Redesigning a minibinder against a dockerin domain-containing protein

The target, a dockerin domain-containing protein from Eubacteriales: MNKKILLTIITVTCLTAGCTKTAPSVRLQEKENTSASTSQENAITIQSSQEGNSQAAAETESKPDYSRYLKKNWIRSTDTDFPENGGLSLVISSIKDGKIKGDISAVGSGPAYNMDNSGFEGTVDKDTAQCELVDDSRGNKGTVRLTFKSPGILEAAVAITERSEDNIMTLPEGTFEFTPDNLKRIEGFEPIEDQSFMVDLDSWGKVKFVSGKLTAGSHIPAVFYLTDEDGAIYYEFNTAFPYSVDVEAVSFKDLNKDGLKDIIIIVSDQYDGASGLPIANVCFQQEDGTFMTDYELCQEINDSGNNKDIKTVTNYVMNKK

The starting binder, 63 residues long: MSEFQKFYKAQMKKANQIPESELSEDQKAAKKEVKKFYELNKDKGNTRPIPLLQKFFRFILKR

A model of the two together, with the target as the first chain:
């Protein structure tokens, strides 16, 4: 009776997964996202939330809340489907004592996809930062001037001041506007609300841990992020789960006694529908705030069957010599 | 082995398990470019390129 389902199963033999990418062009711009731009979450920041009259803003440069720019993955606002269609991205890793560090990346359009990445370092003065490029691996020299325009808008002016004699590739020059990458940009993303929660992490402060699934294709991976409350992406975890799992448990614990909370994620394999076997993943937080999956440890945990719940995984890892 | 190298090797192992006939032309091109980028940067001892590569691997592994 459901011939549509039969045709989908037979036709889909994984060939039509690409057809779903036209759905993003349907303009899932539900306008409801504009309420997230009310940015009143900063109303407690004394003057910035009080529609500070333009006259006062013009006469006194206030120091922005730099924490709102840190560690977010910023995408050039005009780029769609990054990196598939190419574009620019950047991350600010630290702002401390008037010093700023980060990375800027460029991706050419397909089929070449010429990738370029450079560090940048410099100094901050109020709402701007003047930086120099640090090692683009090609010998080019250049500058990046950042402007902190609003909590959701960052401007970068890129200039190449010296080209290497190879002159193979440089970052594109120009002035570009950036907005934070966001869960809303990810086609087919569906949050798993009961496995998503606020957490206080040392390197990150108070952030949201988000579990979800990517349902746009025929293979449905589980995905995990750190975000702000509005879904702006700070970090994407690299996990080693098969497709078609259910998330059973997530816990942040200091597993290696380095004072940094690590993460345990336990899923159940639902591929066969009858298996339901647990699979655990352990990622250790590094000093820079990234999480490194210990693939060998994960294999040991899962091969030994010490993966049924958080307590079991914790005991195995903390008692391992 | 650096954190960048461990990340790359784990992700590329997964990508290499996908038969080339199942990858689109753009996915094949992205996989090739990621390999070139890795060779250029693997000895620099930093993790700064990981976020960019995560996005590329997500694209390469998408099916």
């Amino acid at each position: 009776m459901n011939k549509k389902i039969l045709l989908t199963i037979i036709t889909v033999t994984c060939l039509t997964a690409g057809c779903t990418k036209t759905a993003p062009s349907v303009r899932l711009q539900e306008k409801e996202n504009t309420s997230a731009s009310t940015s009143q979450e900063n109303a407690i920041t004394i003057q910035s939330s009080q529609e500070g009259n333009s006259q006062a803003a013009a006469e006194t440069e206030s120091k922005p809340d730099y924490s709102r720019y840190l560690k977010k993955n910023w995408i050039r606002s005009t780029d769609t489907d990054f990196p598939e269609n190419g574009g620019l991205s950047l991350v600010i890793s630290s702002i401390k004592d008037g010093k700023i560090k980060g990375d800027i990346s460029a991706v050419g359009s397909g089929p070449a996809y010429n990738m370029d990445n450079s560090g940048f370092e410099g100094t901050v003065d109020k709402d701007t930062a003047q930086c120099e490029l640090v090692d683009d691996s090609r010998g080019n020299k250049g500058t990046v001037r950042l402007t902190f325009k609003s909590p959701g808008i960052l401007e970068a002016a890129v200039a190449i001041t010296e080209r290497s004699e190879d002159n193979i590739m440089t970052l594109p020059e120009g002035t570009f506007e950036f907005t934070p990458d966001n869960l809303k940009r990810i086609e087919g993303f569906e949050p798993i609300e009961d496995q998503s929660f606020m957490v206080d992490l040392d390197s990150w402060g108070k952030v949201k841990f988000v579990s979800g699934k990517l349902t746009a294709g025929s293979h449905i991976p589980a995905v995990f992020y750190l975000t702000d409350e509005d879904g702006a992406i700070y970090y994407e975890f690299n996990t080693a789960f098969p497709y078609s799992v259910d998330v059973e448990a997530v816990s942040f614990k200091d597993l290696n006694k380095d004072g940094l909370k690590d993460i345990i994620i336990i899923v159940s394999d639902q591929y066969d529908g009858a298996s339901g076997l647990p699979i655990a993943n352990v990622c250790f937080q590094q000093e820079d705030g990234t999480f490194m999956t210990d693939y060998e440890l994960c294999q040991e945990i899962n091969d030994s069957g010490n993966n049924k719940d958080i307590k079991t995984v914790t005991n195995y890892v903390m008692n391992k010599k | 082995m650096s954190e960048f190298q461990k990340f790359y090797k784990a992700q590329m192992k997964k990508a290499n398990q996908i038969p080339e006939s199942e990858l689109s032309e753009d996915q094949k091109a992205a996989k090739k470019e990621v390999k070139k980028f890795y060779e250029l940067n693997k000895d620099k001892g930093n993790t700064r390129p990981i976020p960019l590569l995560q996005k590329f691997f997500r694209f390469i592994l998408k099916r």

The binder has three helices. Its second and third lie against a target surface that includes F82, P83, V107, Y113 and M115, with acidic residues such as D103, D135, D181 and E236 nearby. Its first helix reaches target N238, M292 and Y295. Every structure and outcome here is a computed prediction, and none comes from an assay. Each candidate changes binder residues in the template, the best design so far.

Candidate 1 combines Q11L and D26W. Binder Q11 hydrogen-bonds to target N238, and D26 rests against target Y113. The candidate is predicted to bind worse and is dropped. Its placement is too uncertain to read contacts from. Leucine cannot keep the hydrogen bond, and tryptophan may be too bulky, but the two effects cannot be separated.

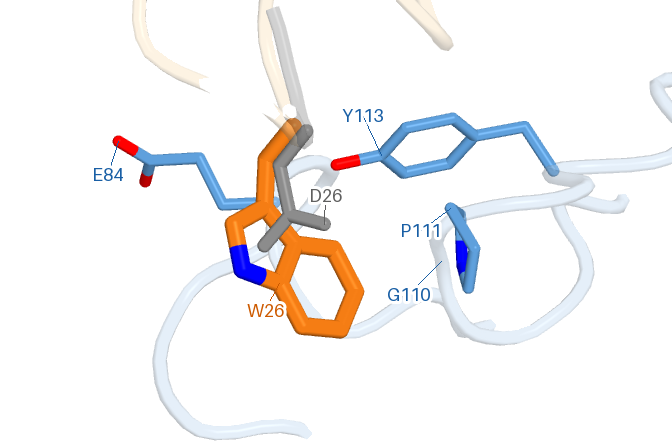
D26W near target E84, P111 and Y113, with the old side chain gray, the new one orange and target residues blue. Here and below, any dashes link polar atoms that lie close in one sampled model; the text goes by what most predictions agree on, which may be fewer bonds.

Candidate 2 makes E3T, E33F and R48H. E3 touches target M292 near the like-charged D288. E33 lies along target Y113, N114 and M115, hydrogen-bonding to the M115 backbone, and R48 forms a salt bridge with target D103. Predicted affinity is about the same, so the template stays. The binder settles differently, with F33 against Y113 and M115 while T3 and H48 only graze the target. New contacts elsewhere may offset the lost polar ones.

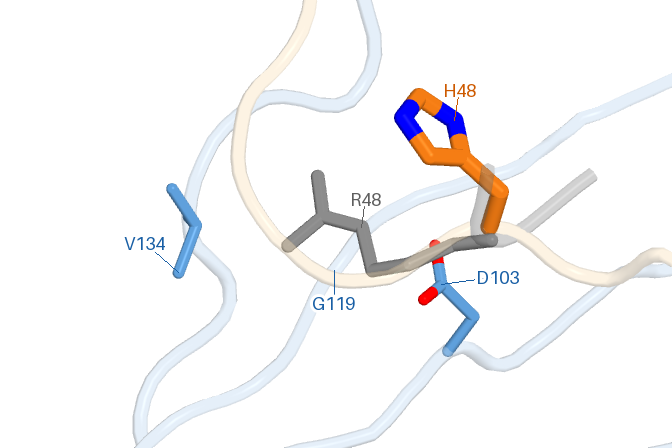
R48H beside target D103, G119 and V134.

Candidate 3 introduces A10L, A30E and N41L. A10 sits against target Y295, A30 against target Y113, and N41 hydrogen-bonds to target S137. Predicted affinity falls sharply, and the changes are discarded. No reliable bound arrangement emerges. Larger side chains may not fit where the alanines approach the tyrosines, though the lost hydrogen bond could also matter.

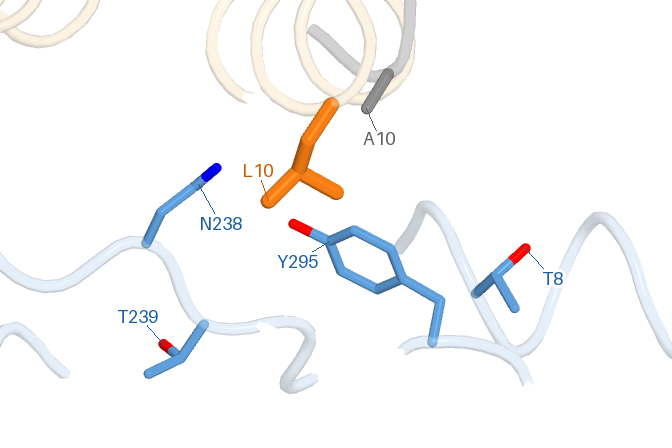
A10L with target N238, T239 and Y295.

Candidate 4 pairs E3Q with R63Q. E3 lies on target M292 near D288, while R63 touches target H219 and bonds through its backbone to target S218. Predicted binding hardly moves, and neither change is kept. In a somewhat altered placement, Q3 still meets M292, Q63 only brushes the target loop, and binder K44 loses its hydrogen bond to target S137. Any benefit from removing the charge near D288 may be small or cancelled.

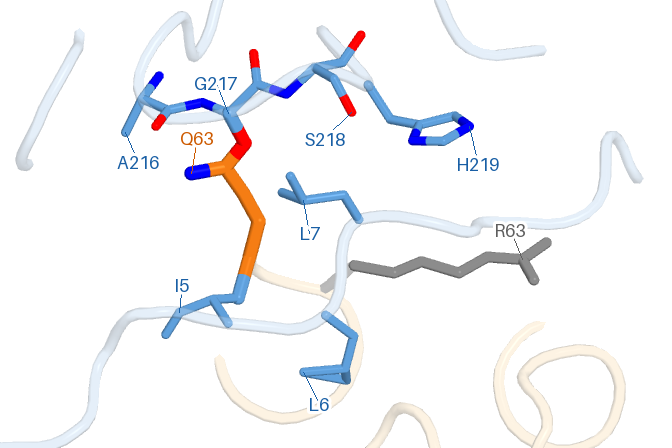
R63Q by target G217, S218 and H219.

Candidate 5 carries L40I, K44T and R48Y. L40 touches target S137, K44 bonds to S137 and pairs with target D135, and R48 pairs with target D103. Predicted affinity holds level, leaving the template in place. I40 and Y48 make only glancing contact, and T44 makes none that lasts. These salt bridges seem dispensable, perhaps because exposed charges are already well satisfied by water.

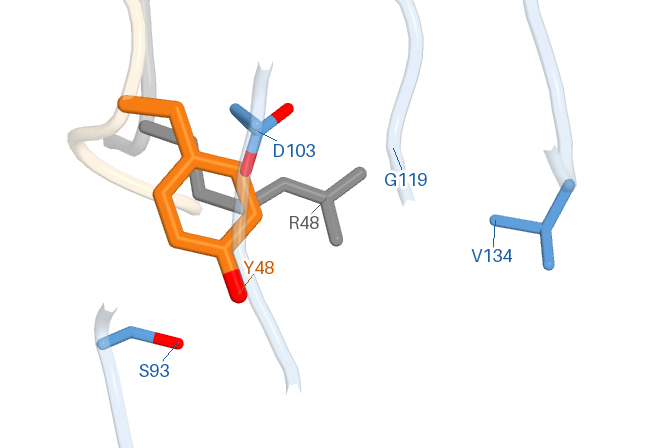
R48Y near target S93, D103 and V134.

Candidate 6 makes F37Y and R48L. F37 rests on target M115 and N117, and R48 has its salt bridge to target D103. The candidate is predicted to bind about as well as the template and is not adopted. Y37 keeps both neighbors, while L48 falls out of contact. There appears to be room for a hydroxyl at 37, and the bridge again looks optional.

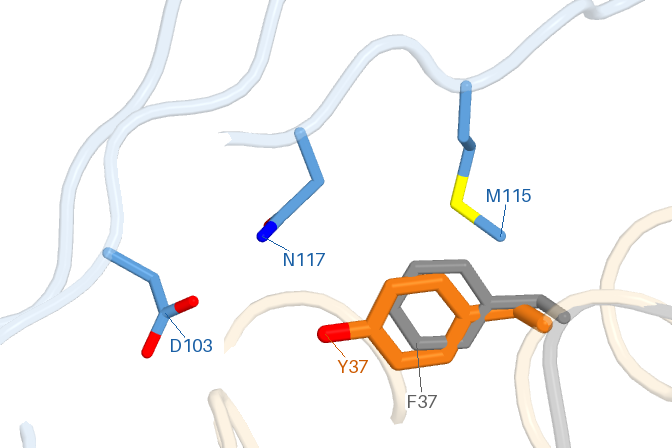
F37Y with target D103, M115 and N117.

Candidate 7 tries V34L and F37L. V34 just reaches target M115, which F37 covers along with target N117. Predicted affinity falls, so the template stands. The model cannot place this binder with confidence. Since tyrosine was tolerated at 37, an aromatic ring may matter there, but crowding by L34 is also possible.

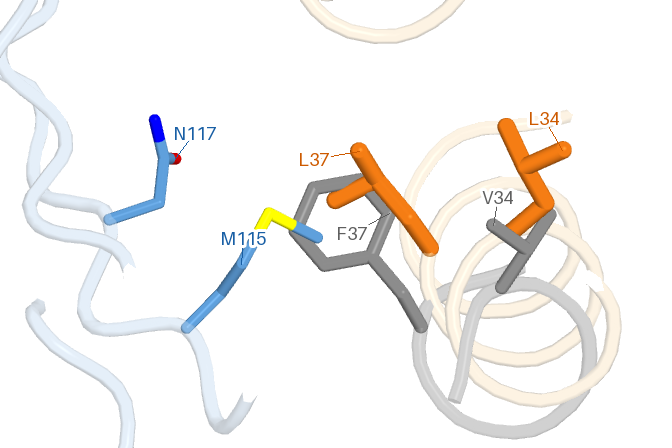
F37L and V34L beside target M115 and N117.

Candidate 8 joins E3Q and T47D. E3 touches target M292 near D288, which T47 also skims. There is no clear change in predicted affinity, and both changes are left behind. Q3 keeps the M292 contact, and D47 has no lasting partner. Both positions seem peripheral.

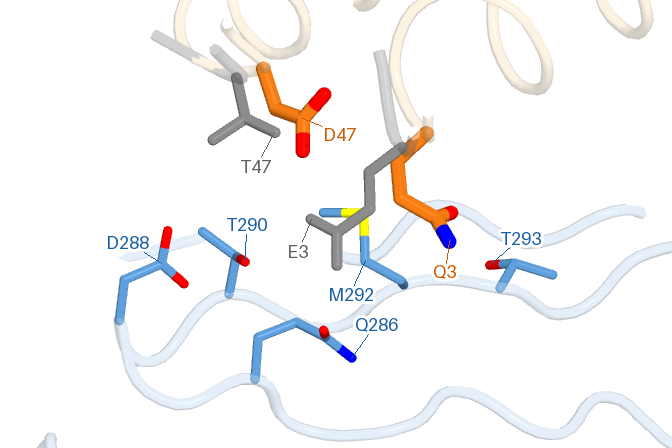
E3Q and T47D near target D288, T290 and M292.

Candidate 9 has one change, K55F. K55 lies against target F82 and P83 and forms a salt bridge with target D181. This candidate is predicted to bind better and becomes the template. F55 keeps those neighbors and adds target N73 and I75, while binder R58 takes over the bridge to D181. The ring probably fills this largely nonpolar patch better than lysine, outweighing hydrogen bonds lost at binder E33 and L61. Binder D26 now sits near the like-charged target E84.

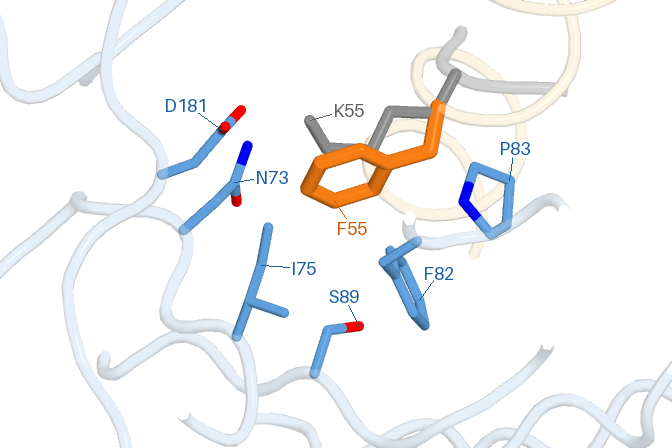
K55F among target N73, I75, F82, P83 and D181.

Candidate 10 combines P51R and L61M. P51 touches target N73, and L61 grazes target Y243. Predicted affinity rises, and both changes enter the template. R51 lies against target N73 and V91 and hydrogen-bonds to N73 and the backbones of target K71 and Y234. Binder Q11 and Q54 also gain hydrogen bonds. M61 remains marginal, so the long, hydrogen-bond-donating arginine is the likelier contributor, though it is not tested alone.

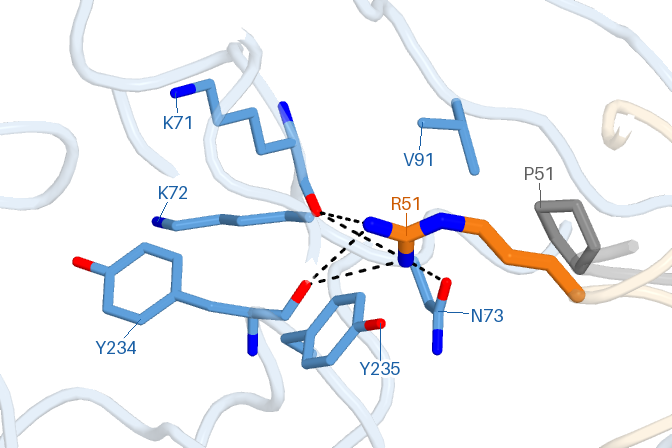
R51 from the change P51R, with target K71, N73, V91 and Y234.

Candidate 11 makes Q54M and R63K. Q54 hydrogen-bonds to target N238 and the backbone of target E236, and the R63 backbone bonds to target S218 and H219. The result is predicted to bind worse and is set aside. K63 keeps backbone bonds to both partners, whereas M54 touches E236 but loses both hydrogen bonds. That suggests position 54 needs its polar amide, although contacts elsewhere also change.

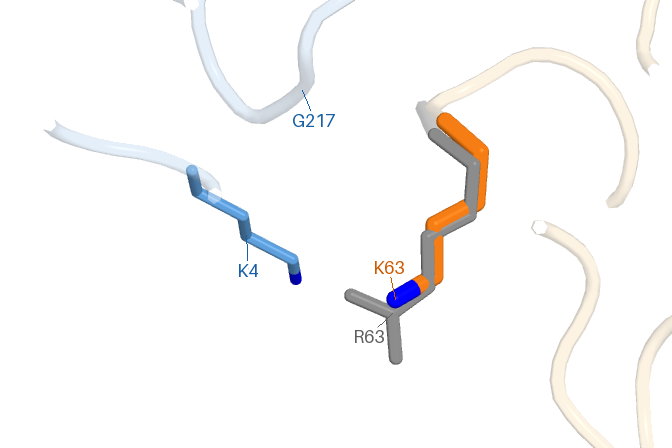
R63K near target K4 and G217.

Candidate 12 pairs D26N with R63Q. D26 rests on target Y113 close to the acidic E84, and R63 makes backbone bonds to target S218 and H219. Predicted affinity rises, making this the new template. Both new residues touch the target only lightly. Asparagine preserves aspartate's shape without its charge, so relief of repulsion from E84 is a plausible reason. R63Q brought no gain in candidate 4, but that was a different background.

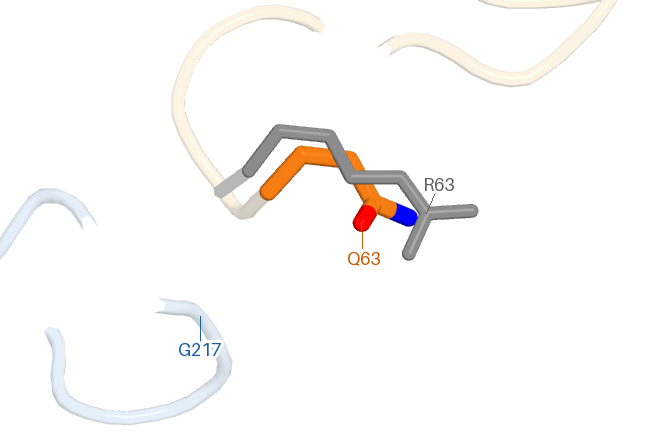
R63Q next to target G217.

Candidate 13 introduces N46K, P49F and F56M. N46 has no persistent target partner, P49 skims target N117, and F56 nestles among target P83, V107, Y113 and M115. The candidate is predicted to bind better, and all three changes carry forward. F49 now lies against target N117 and S137, M56 keeps the same neighbors, and K46 just reaches target D135. More buried surface at 49 or a more adaptable fit at 56 could explain the gain, but neither is isolated.

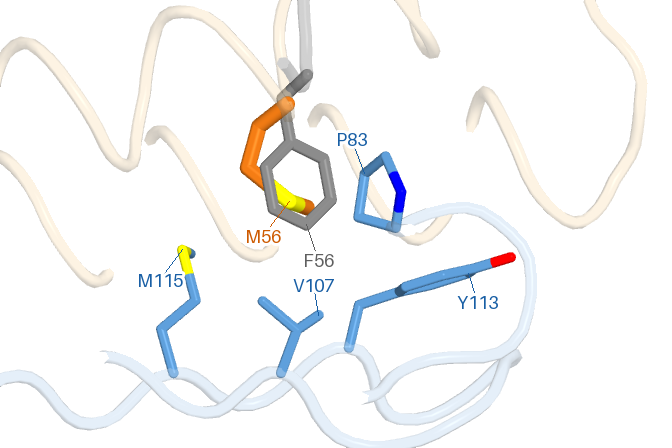
F56M among target P83, V107, Y113 and M115.

Candidate 14 makes F55Y and F59Y. F55 contacts target N73, I75, F82 and P83, and F59 contacts target P83, E84 and Y113. Predicted affinity stays about level, so the phenylalanines remain. Y55 adds hydrogen bonds to target N73 and D181, and Y59 adds one to Y113, but binder R58 loses its bridge to D181. The new bonds may only repay that loss and the cost of stripping water from the hydroxyls.

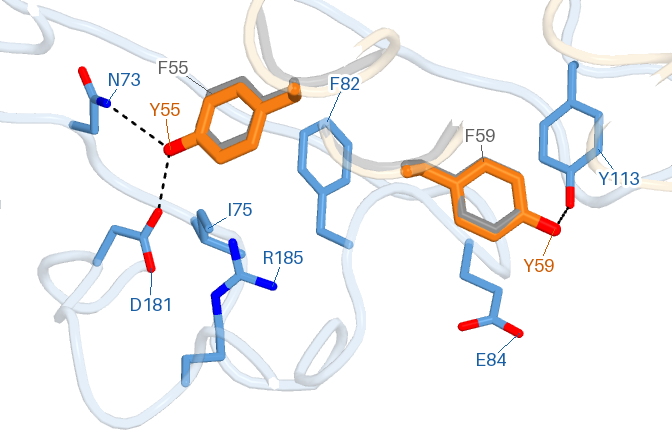
F55Y and F59Y with target N73, F82, E84, Y113 and D181.

Candidate 15 carries K9H, N26V and E33L. K9 makes no lasting contact, N26 rests on target Y113, and E33 spans target Y113, N114 and M115. Predicted affinity falls, and the template is retained. H9 stays clear of the target and V26 still meets Y113, but L33 keeps only Y113. Losing reach to M115, which phenylalanine preserved in candidate 2, may be responsible, though the other changes could contribute.

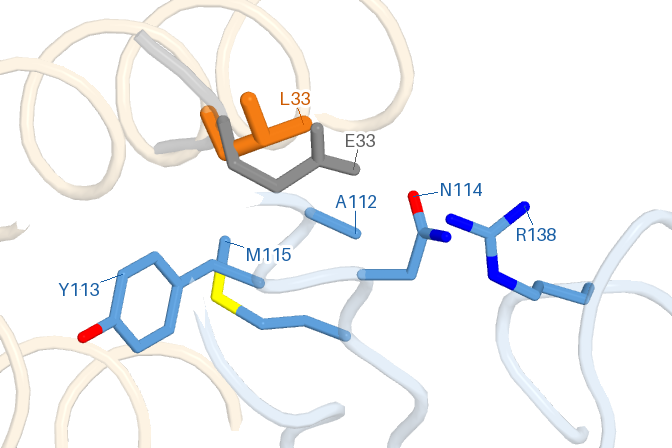
E33L beside target Y113, N114 and M115.

The best design is candidate 13, which carries D26N, N46K, P49F, P51R, K55F, F56M, L61M and R63Q. It is predicted to bind far better than the starting binder, with a confidently modelled interface.

Its sequence: MSEFQKFYKAQMKKANQIPESELSENQKAAKKEVKKFYELNKDKGKTRFIRLLQFMFRFIMKQ

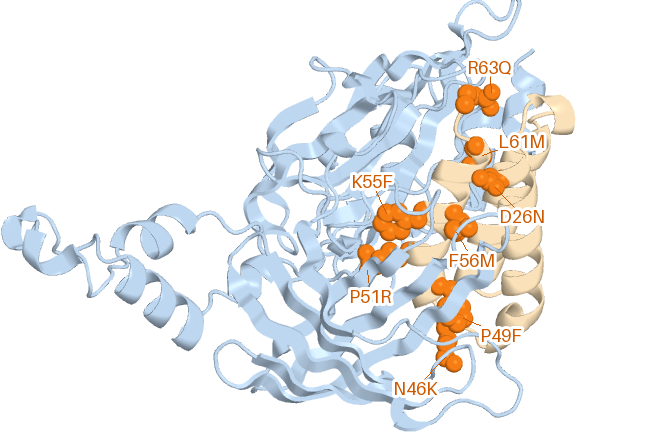
The final complex, with the target pale blue, the binder pale orange and side chains that differ from the start as orange spheres.

The predictions favor a nonpolar center on the binder's third helix, with L52, M56 and F59 covering the target surface around P83, V107, Y113 and M115. The clearest single lesson is an aromatic ring at 55, against target I75 and F82. Around this center, the favored designs have phenylalanine at 49 over target N117 and S137, arginine at 51 by target N73, a hydrogen-bonding glutamine at 54, and R58 facing target D181 and E236. On the second helix, they have a neutral amide at 26 near target E84, a side chain at 33 that reaches M115, and an aromatic ring at 37.

Changes that look best avoided, though each was tested only alongside others, are enlarging A10 or A30, putting tryptophan at 26 or leucine at 33 or 37, and removing the amides at 11 and 54. Varying positions 3, 44, 47 and 48, or adding hydroxyls to the interface rings, brings no predicted gain in the combinations tried.